A binder to this site on a bacterial DUF6855 domain-containing protein has to cover hydrophobic side chains while accommodating the charged ones between them. The surface is mostly helical, with leucines and aromatic rings lying beside lysine, arginine, aspartate and glutamate. Burying the nonpolar groups is generally favorable, but stripping water from a charge is costly unless the binder offers a partner in return.

The target sequence is: MIQKLYTPSKRKTFHFGFSLDDEFITITTEKGYEHQYLKRALEDLYLWLWEEKQGGWVFLGSTGEENTPQPETVEAWARAKENPIGGFYGITAGRKGRFSSYIPSILEFQGFAEIENKSQNIRMRALSA

The starting binder is a nanobody (VHH): QVQLQESGGGLVQPGGSLRLSCIASGRVSFAPLRGWFRQVPGKERTFVSGISFILEKTYYVNSVKGRFTISRDRAKNTVYLQMNSLKPEDTAVYYCAALDISEPQLYWGQGTQVTVSS

Folding the sequences together gives this model.
Amino acid sequence: MIQKLYTPSKRKTFHFGFSLDDEFITITTEKGYEHQYLKRALEDLYLWLWEEKQGGWVFLGSTGEENTPQPETVEAWARAKENPIGGFYGITAGRKGRFSSYIPSILEFQGFAEIENKSQNIRMRALSA
Amino acid sequence: QVQLQESGGGLVQPGGSLRLSCIASGRVSFAPLRGWFRQVPGKERTFVSGISFILEKTYYVNSVKGRFTISRDRAKNTVYLQMNSLKPEDTAVYYCAALDISEPQLYWGQGTQVTVSS
């Protein structure tokens, strides 16, 4: 199944689907670029938002793999040595970053998270509903 | 169809203990992430404790660490929440939850009332 969603900023759209082996989330941007992330990221992020952040708000901090993300952001967590897989959830060479441009929107679409979009700072929190 | 059934709620004095049980059946029995949330009237459900069968890891909100213990019985497909040293602040409806991110689907039980009153 392929779904079309807006990025958290609402400025761009993307399509997402699951790989045939059910191991990856495949993202296709408006310009046709492809990103892949480990599918387990959805569960790992959801649990982290609850256990470590206790349902509180967390800034997204989206940036490319070449840039250091701001501490305490979803982007920083998604590539941190301390996360459940010990590194980047993104697996596409040259496009391992920008996790928080896509994955938070998928959790929101699934009903597991809420995204708050303000002009400078976008943040998310886990939902129980 | 899919089903989660809680039991073990009740009225207890401060400092007392209760054990909640949650039996999963049908498709829900395959969901590898289980947990407990609680809800006070007028507020959102909040996370209490979780257990991942795949990672073999337990999770707790800070306010219950050291007092509550989540566990499972694999043979009975049951998850327990042992609640010790109960406080009036623990008064809530407790919901069993199961998550299958692959569907995706989040399943809820009907809830069981826990009342801690002096």

None of these binders has been made or assayed, so every structure and binding effect is a computed prediction. Residues are numbered sequentially along each chain, without an antibody numbering scheme.

The starting nanobody uses all three complementarity-determining loops (CDRs). CDR1 meets target Glu43 and Leu47, CDR2 reaches target Leu47 and Glu51, and CDR3 gathers around target Phe112. The framework also takes part, notably against target Trp50 and Ser128. Each mutant is made from the best design so far, called the parent, and compared with it.

The mutation p.Leu33Tyr, in CDR1, is predicted to destabilize the complex with the target. In the parent, binder Leu33 rests against target Glu43 and Leu47. The mutant cannot be placed reliably on the target, so its contacts are unknown. One plausible reading is that a phenol ring needs more room than this helix face allows.

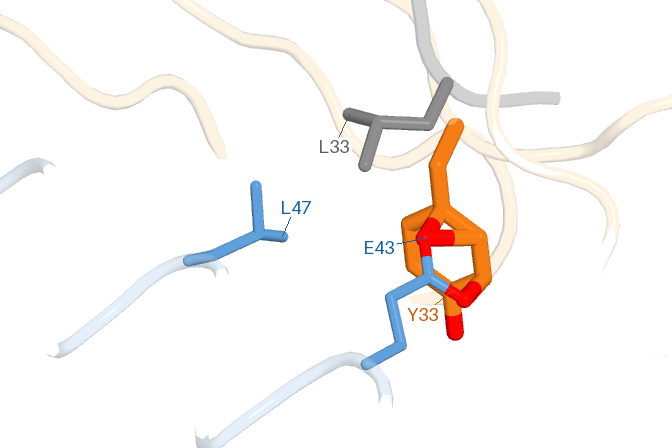
Close-up of p.Leu33Tyr, with the old side chain in gray, the new one in orange, and target Glu43 and Leu47 in blue. These views use one predicted model apiece and draw its polar contacts as dashes; the text follows the consensus of the predictions, so the two can differ.

The affinity of the CDR3 mutant p.Ser102Arg is estimated to be lower than the parent's. Binder Ser102 only grazes target Asp22 and Lys39. Arginine could in principle pair with the aspartate, but it would also bring a long, positive side chain near the lysine. With no dependable model of this complex, that repulsion remains a conjecture.

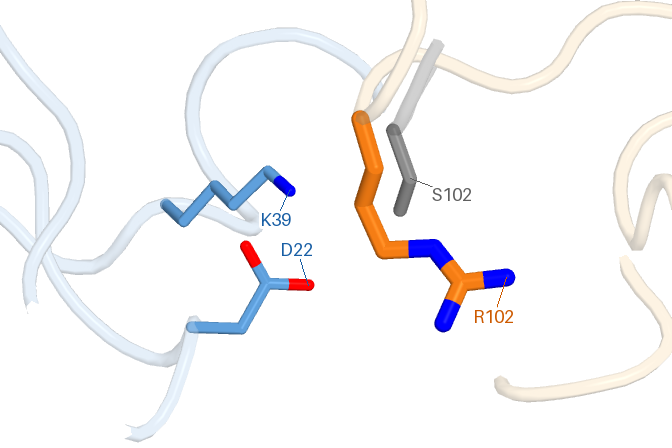
The p.Ser102Arg mutation beside target Asp22 and Lys39.

When the CDR2 mutant p.Thr58His is set against the parent, its computed binding is inferior. Binder Thr58 makes only marginal contact with target Glu51, and the histidine mutant has no well-defined binding orientation. The contacts do not explain the loss, and the starting design remains the parent.

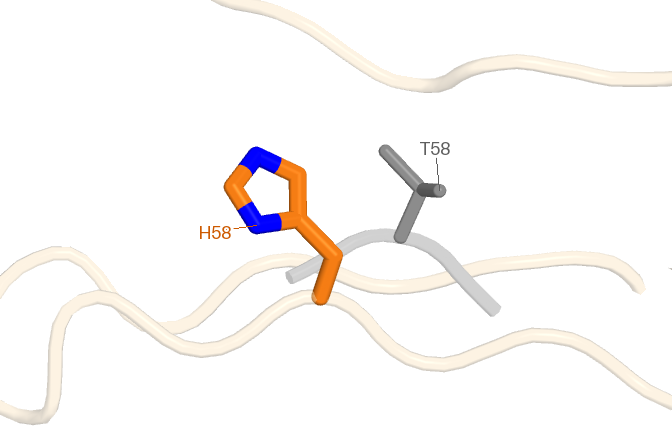
Close-up of p.Thr58His, with no target residue near enough to be drawn.

The mutation p.Leu55Asp, also in CDR2, is predicted to stabilize the complex greatly. Binder Leu55 merely brushes target Arg40, whereas aspartate forms a salt bridge with it. Binder Ile101 also gains packing against target Gln110. The likely benefit is that a poorly used hydrophobic group gives way to a carboxylate that complements the neighboring charge. This mutant becomes the parent.

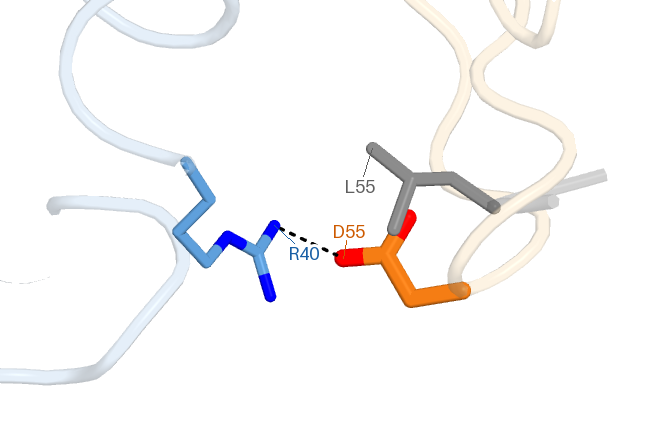
The p.Leu55Asp mutation with target Arg40.

For p.Ser52Tyr in CDR2, estimated affinity is close to that of the parent. Binder Ser52 has no consistent target contact, while tyrosine reaches target Arg40 and Glu43. Meanwhile, binder Ile101 loses its packing against target Gln110. The gain and the loss may cancel, and the mutation is not kept.

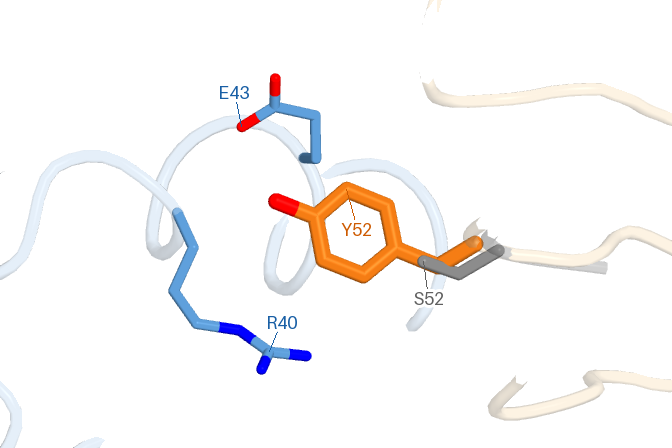
The p.Ser52Tyr mutation with target Arg40 and Glu43.

Compared with the parent, the CDR2 mutant p.Tyr59Asn shows far inferior predicted binding. Binder Tyr59 lies against target Leu47 and Glu51, where its broad ring can cover nonpolar atoms of both side chains. Asparagine is short and polar and probably cannot replace that surface, although the mutant yields no trustworthy bound structure to confirm this.

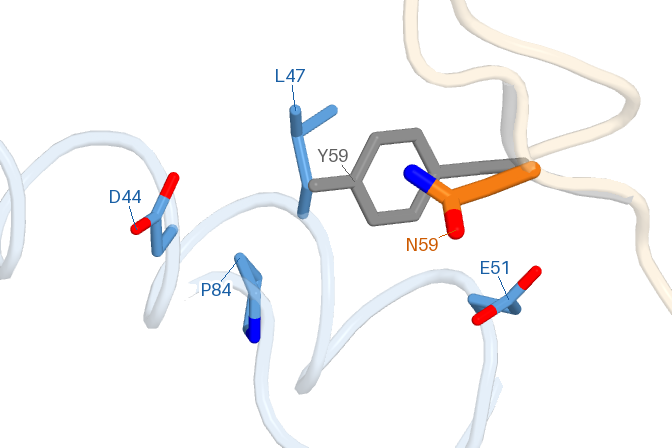
The p.Tyr59Asn mutant laid onto the parent's pose, with target Asp44, Leu47, Glu51 and Pro84.

At the same position, p.Tyr59Ile is predicted to destabilize the complex severely. Isoleucine still touches target Leu47 and Glu51, but the surrounding interface suffers. Target Glu51 loses its packing with binder Phe47 and its hydrogen bond from the backbone of binder Tyr60, and binder Ile101 no longer rests on target Gln110. Hydrophobicity alone seems insufficient, and the shape of tyrosine may help hold its neighbors in register.

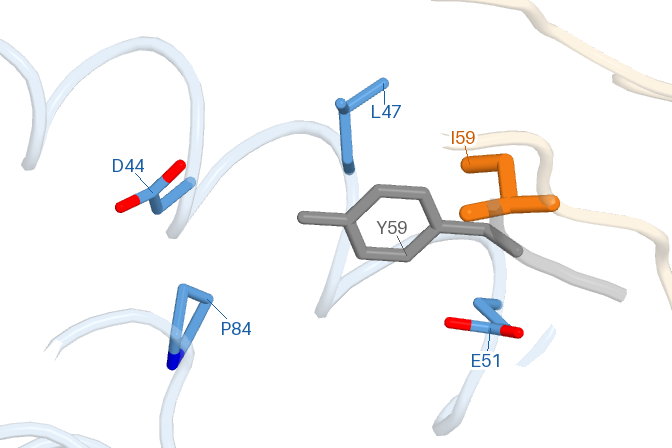
The p.Tyr59Ile mutation among target Asp44, Leu47, Glu51 and Pro84.

The affinity of the p.Tyr59Lys mutant is estimated to be far lower than the parent's. Lysine might seem a natural partner for target Glu51, yet no convincing complex emerges. A flexible, charged chain presumably makes a poor substitute for a flat ring against target Leu47. The parent keeps its tyrosine.

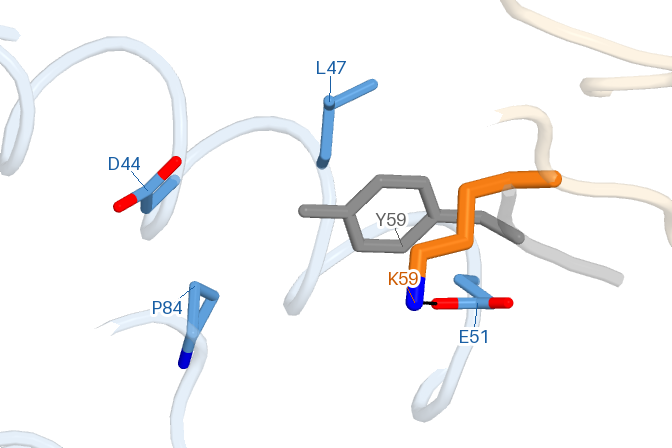
The p.Tyr59Lys mutation with target Asp44, Leu47, Glu51 and Pro84.

Set against the parent, the CDR2 mutant p.Asp55Gly has inferior modelled binding. Glycine gives up the salt bridge and scarcely reaches target Arg40. Binder Ile54 picks up packing and a backbone hydrogen bond with that arginine, while binder framework residue Glu44 loses its salt bridge to target Arg125. The new contacts apparently fail to compensate, which supports the value of a negative charge at binder position 55.

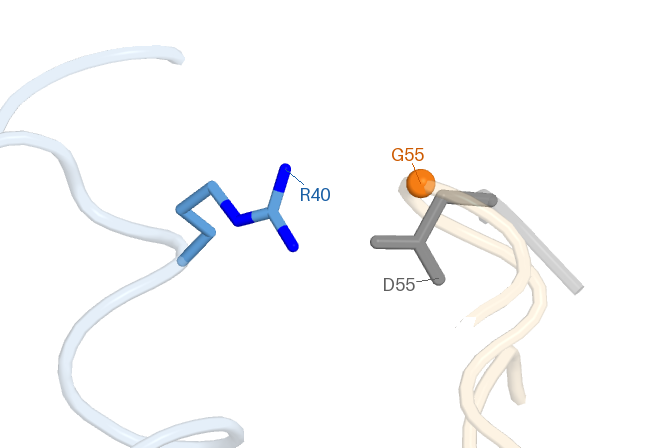
The p.Asp55Gly mutation beside target Arg40.

In CDR1, p.Pro32Ser is predicted to stabilize the complex. Binder Pro32 hardly contacts target Glu43, whereas serine forms a hydrogen bond with it. Proline has no hydrogen bond donor, so serine plausibly suits this acidic neighbor better. Binder Ile54 also gains packing on target Arg40, and the improvement comes despite loss of the salt bridge between binder Glu44 and target Arg125. The new parent carries Ser32 and Asp55.

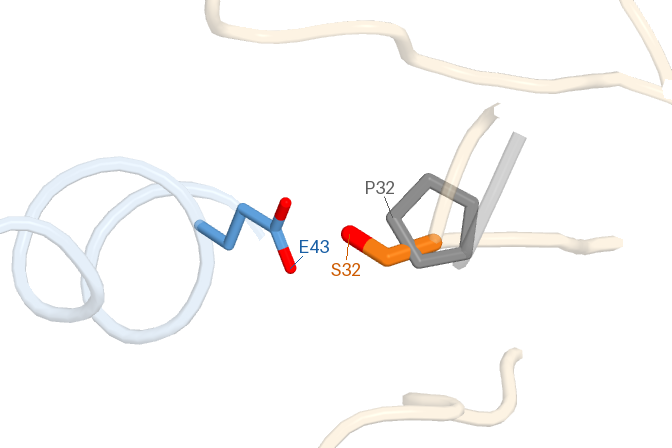
The p.Pro32Ser mutation with target Glu43.

When p.Ser52Tyr is made in this parent, its estimated affinity is lower than the parent's. Binder Ser52 lightly touches target Glu43 and Leu47. Tyrosine packs against both and hydrogen bonds to the backbone and side chain of target Asp44. However, binder Asp55 loses its salt bridge to target Arg40, binder Ile54 comes off the same arginine, and binder Lys57 leaves target Pro84. The ring seems to win its contacts at the expense of the rest of CDR2, so a mutation that is neutral in one parent can be costly in another.

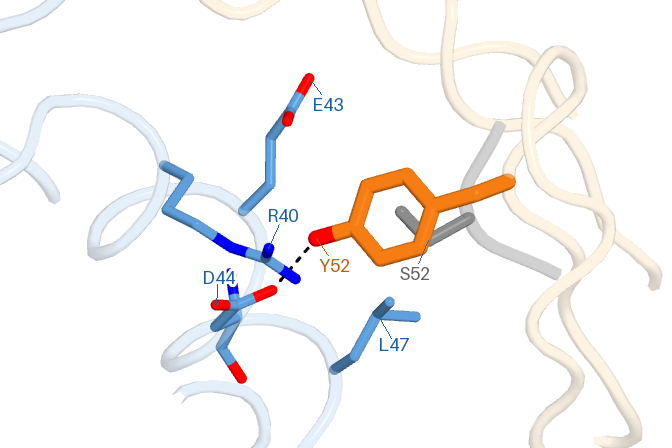
The p.Ser52Tyr mutation with target Arg40, Glu43, Asp44 and Leu47.

The CDR3 mutant p.Leu99Phe is compared with the parent, and its computed binding proves inferior. Binder Leu99 nestles against target Tyr46 and Phe112. Phenylalanine keeps the contact with target Phe112 but exchanges Tyr46 for Glu43. Aromatic neighbors do not necessarily call for another ring, and the branched leucine probably fits this space better.

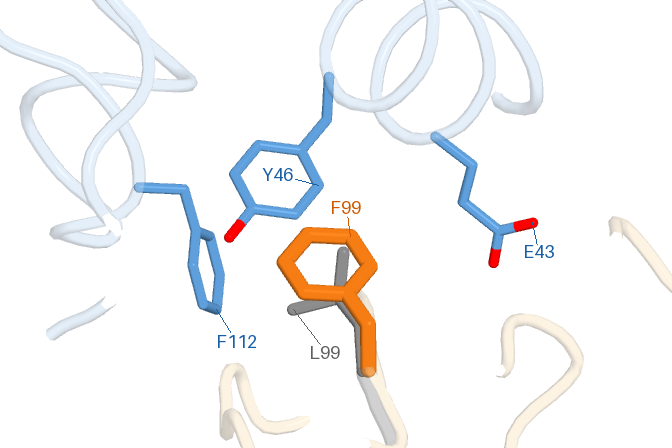
The p.Leu99Phe mutation with target Glu43, Tyr46 and Phe112.

Also in CDR3, p.Ser102Leu leaves the predicted stability of the complex essentially unchanged. In this parent, binder Ser102 hydrogen bonds to target Lys39. Leucine replaces that bond with packing against target Phe18 and Asp22, apparently an even trade. Its tolerance suggests that the earlier trouble with arginine involves charge or length more than the loss of serine. The parent stays as it is.

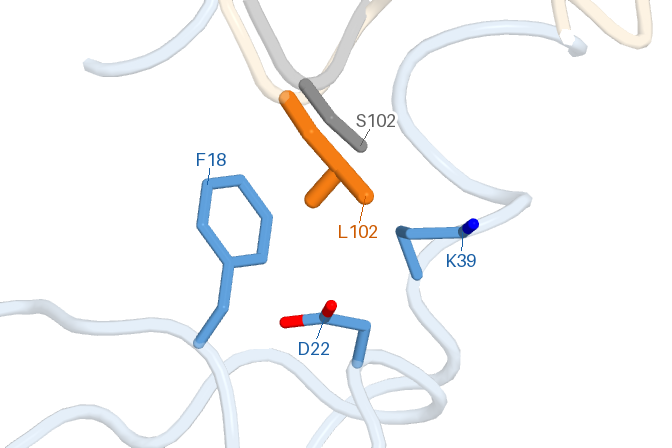
The p.Ser102Leu mutation with target Phe18, Asp22 and Lys39.

The affinity of the CDR1 mutant p.Leu33Val is estimated to be higher than the parent's. Valine sits against target Glu43 and Leu47 just as leucine does, and binder Phe47 loses its contact with target Leu47, so the contacts alone do not explain the gain. Taken with the tyrosine mutant at this position, the result suggests that a compact side chain fits more comfortably against the helix. Val33 joins Ser32 and Asp55 in the parent.

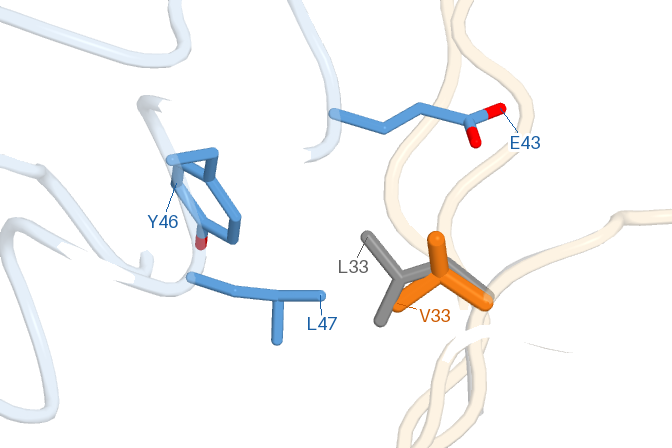
The p.Leu33Val mutation with target Glu43, Tyr46 and Leu47.

Against this parent, the CDR3 mutant p.Ile101Pro shows inferior predicted binding. Binder Ile101 contacts target Leu42, Glu43, Gln110 and Phe112, and its backbone hydrogen bonds to Gln110. Proline preserves that bond but packs only against target Leu42. A new hydrogen bond from binder Ser52 to target Glu43 apparently does not make up for the lost coverage, and isoleucine stays.

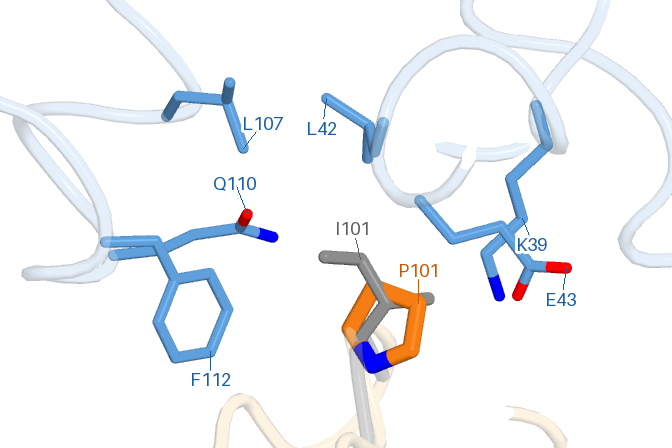
The p.Ile101Pro mutation with target Lys39, Leu42, Glu43, Leu107, Gln110 and Phe112.

The best design overall combines p.Pro32Ser, p.Leu33Val and p.Leu55Asp. Its predicted binding is far better than that of the starting nanobody, and its interface is modelled with confidence.

Its sequence is: QVQLQESGGGLVQPGGSLRLSCIASGRVSFASVRGWFRQVPGKERTFVSGISFIDEKTYYVNSVKGRFTISRDRAKNTVYLQMNSLKPEDTAVYYCAALDISEPQLYWGQGTQVTVSS

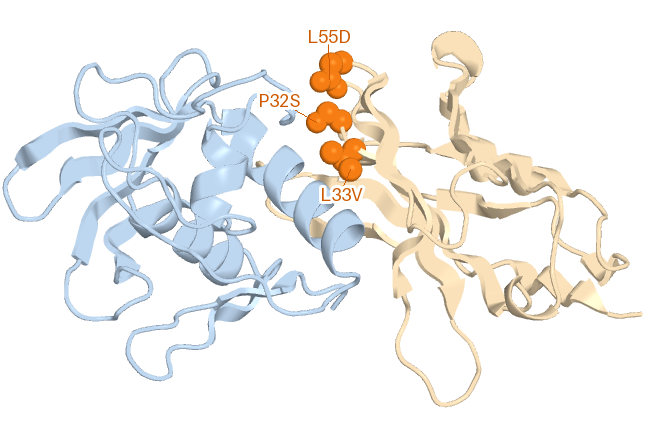
The whole final complex, with the target in pale blue, the binder in pale orange, and the side chains that differ from the start as orange spheres.

Against this target, the predictions favor short polar partners for the helix's charges, together with closely fitted nonpolar packing. Binder position 55 does best with aspartate facing target Arg40, and position 32 with a small hydrogen bond donor for target Glu43. Position 33 favors a compact hydrophobic residue, while position 59 strongly prefers tyrosine over the alternatives tried against target Leu47 and Glu51. In CDR3, the branched side chains of binder Leu99 and Ile101 cover the patch around target Phe112, joined by binder Pro104 and Leu106. Binder framework residues Phe37, Phe47 and Trp108 cover the region of target Trp50 and Ser128, although no mutant probes their contribution.

The predictions disfavor replacing binder Tyr59, removing the charge at 55, or introducing a large ring at 33 or 99, histidine at 58, proline at 101 or arginine at 102. Tyrosine at binder position 52 is neutral at best, which suggests that added contacts here are worth having only if the existing ones survive.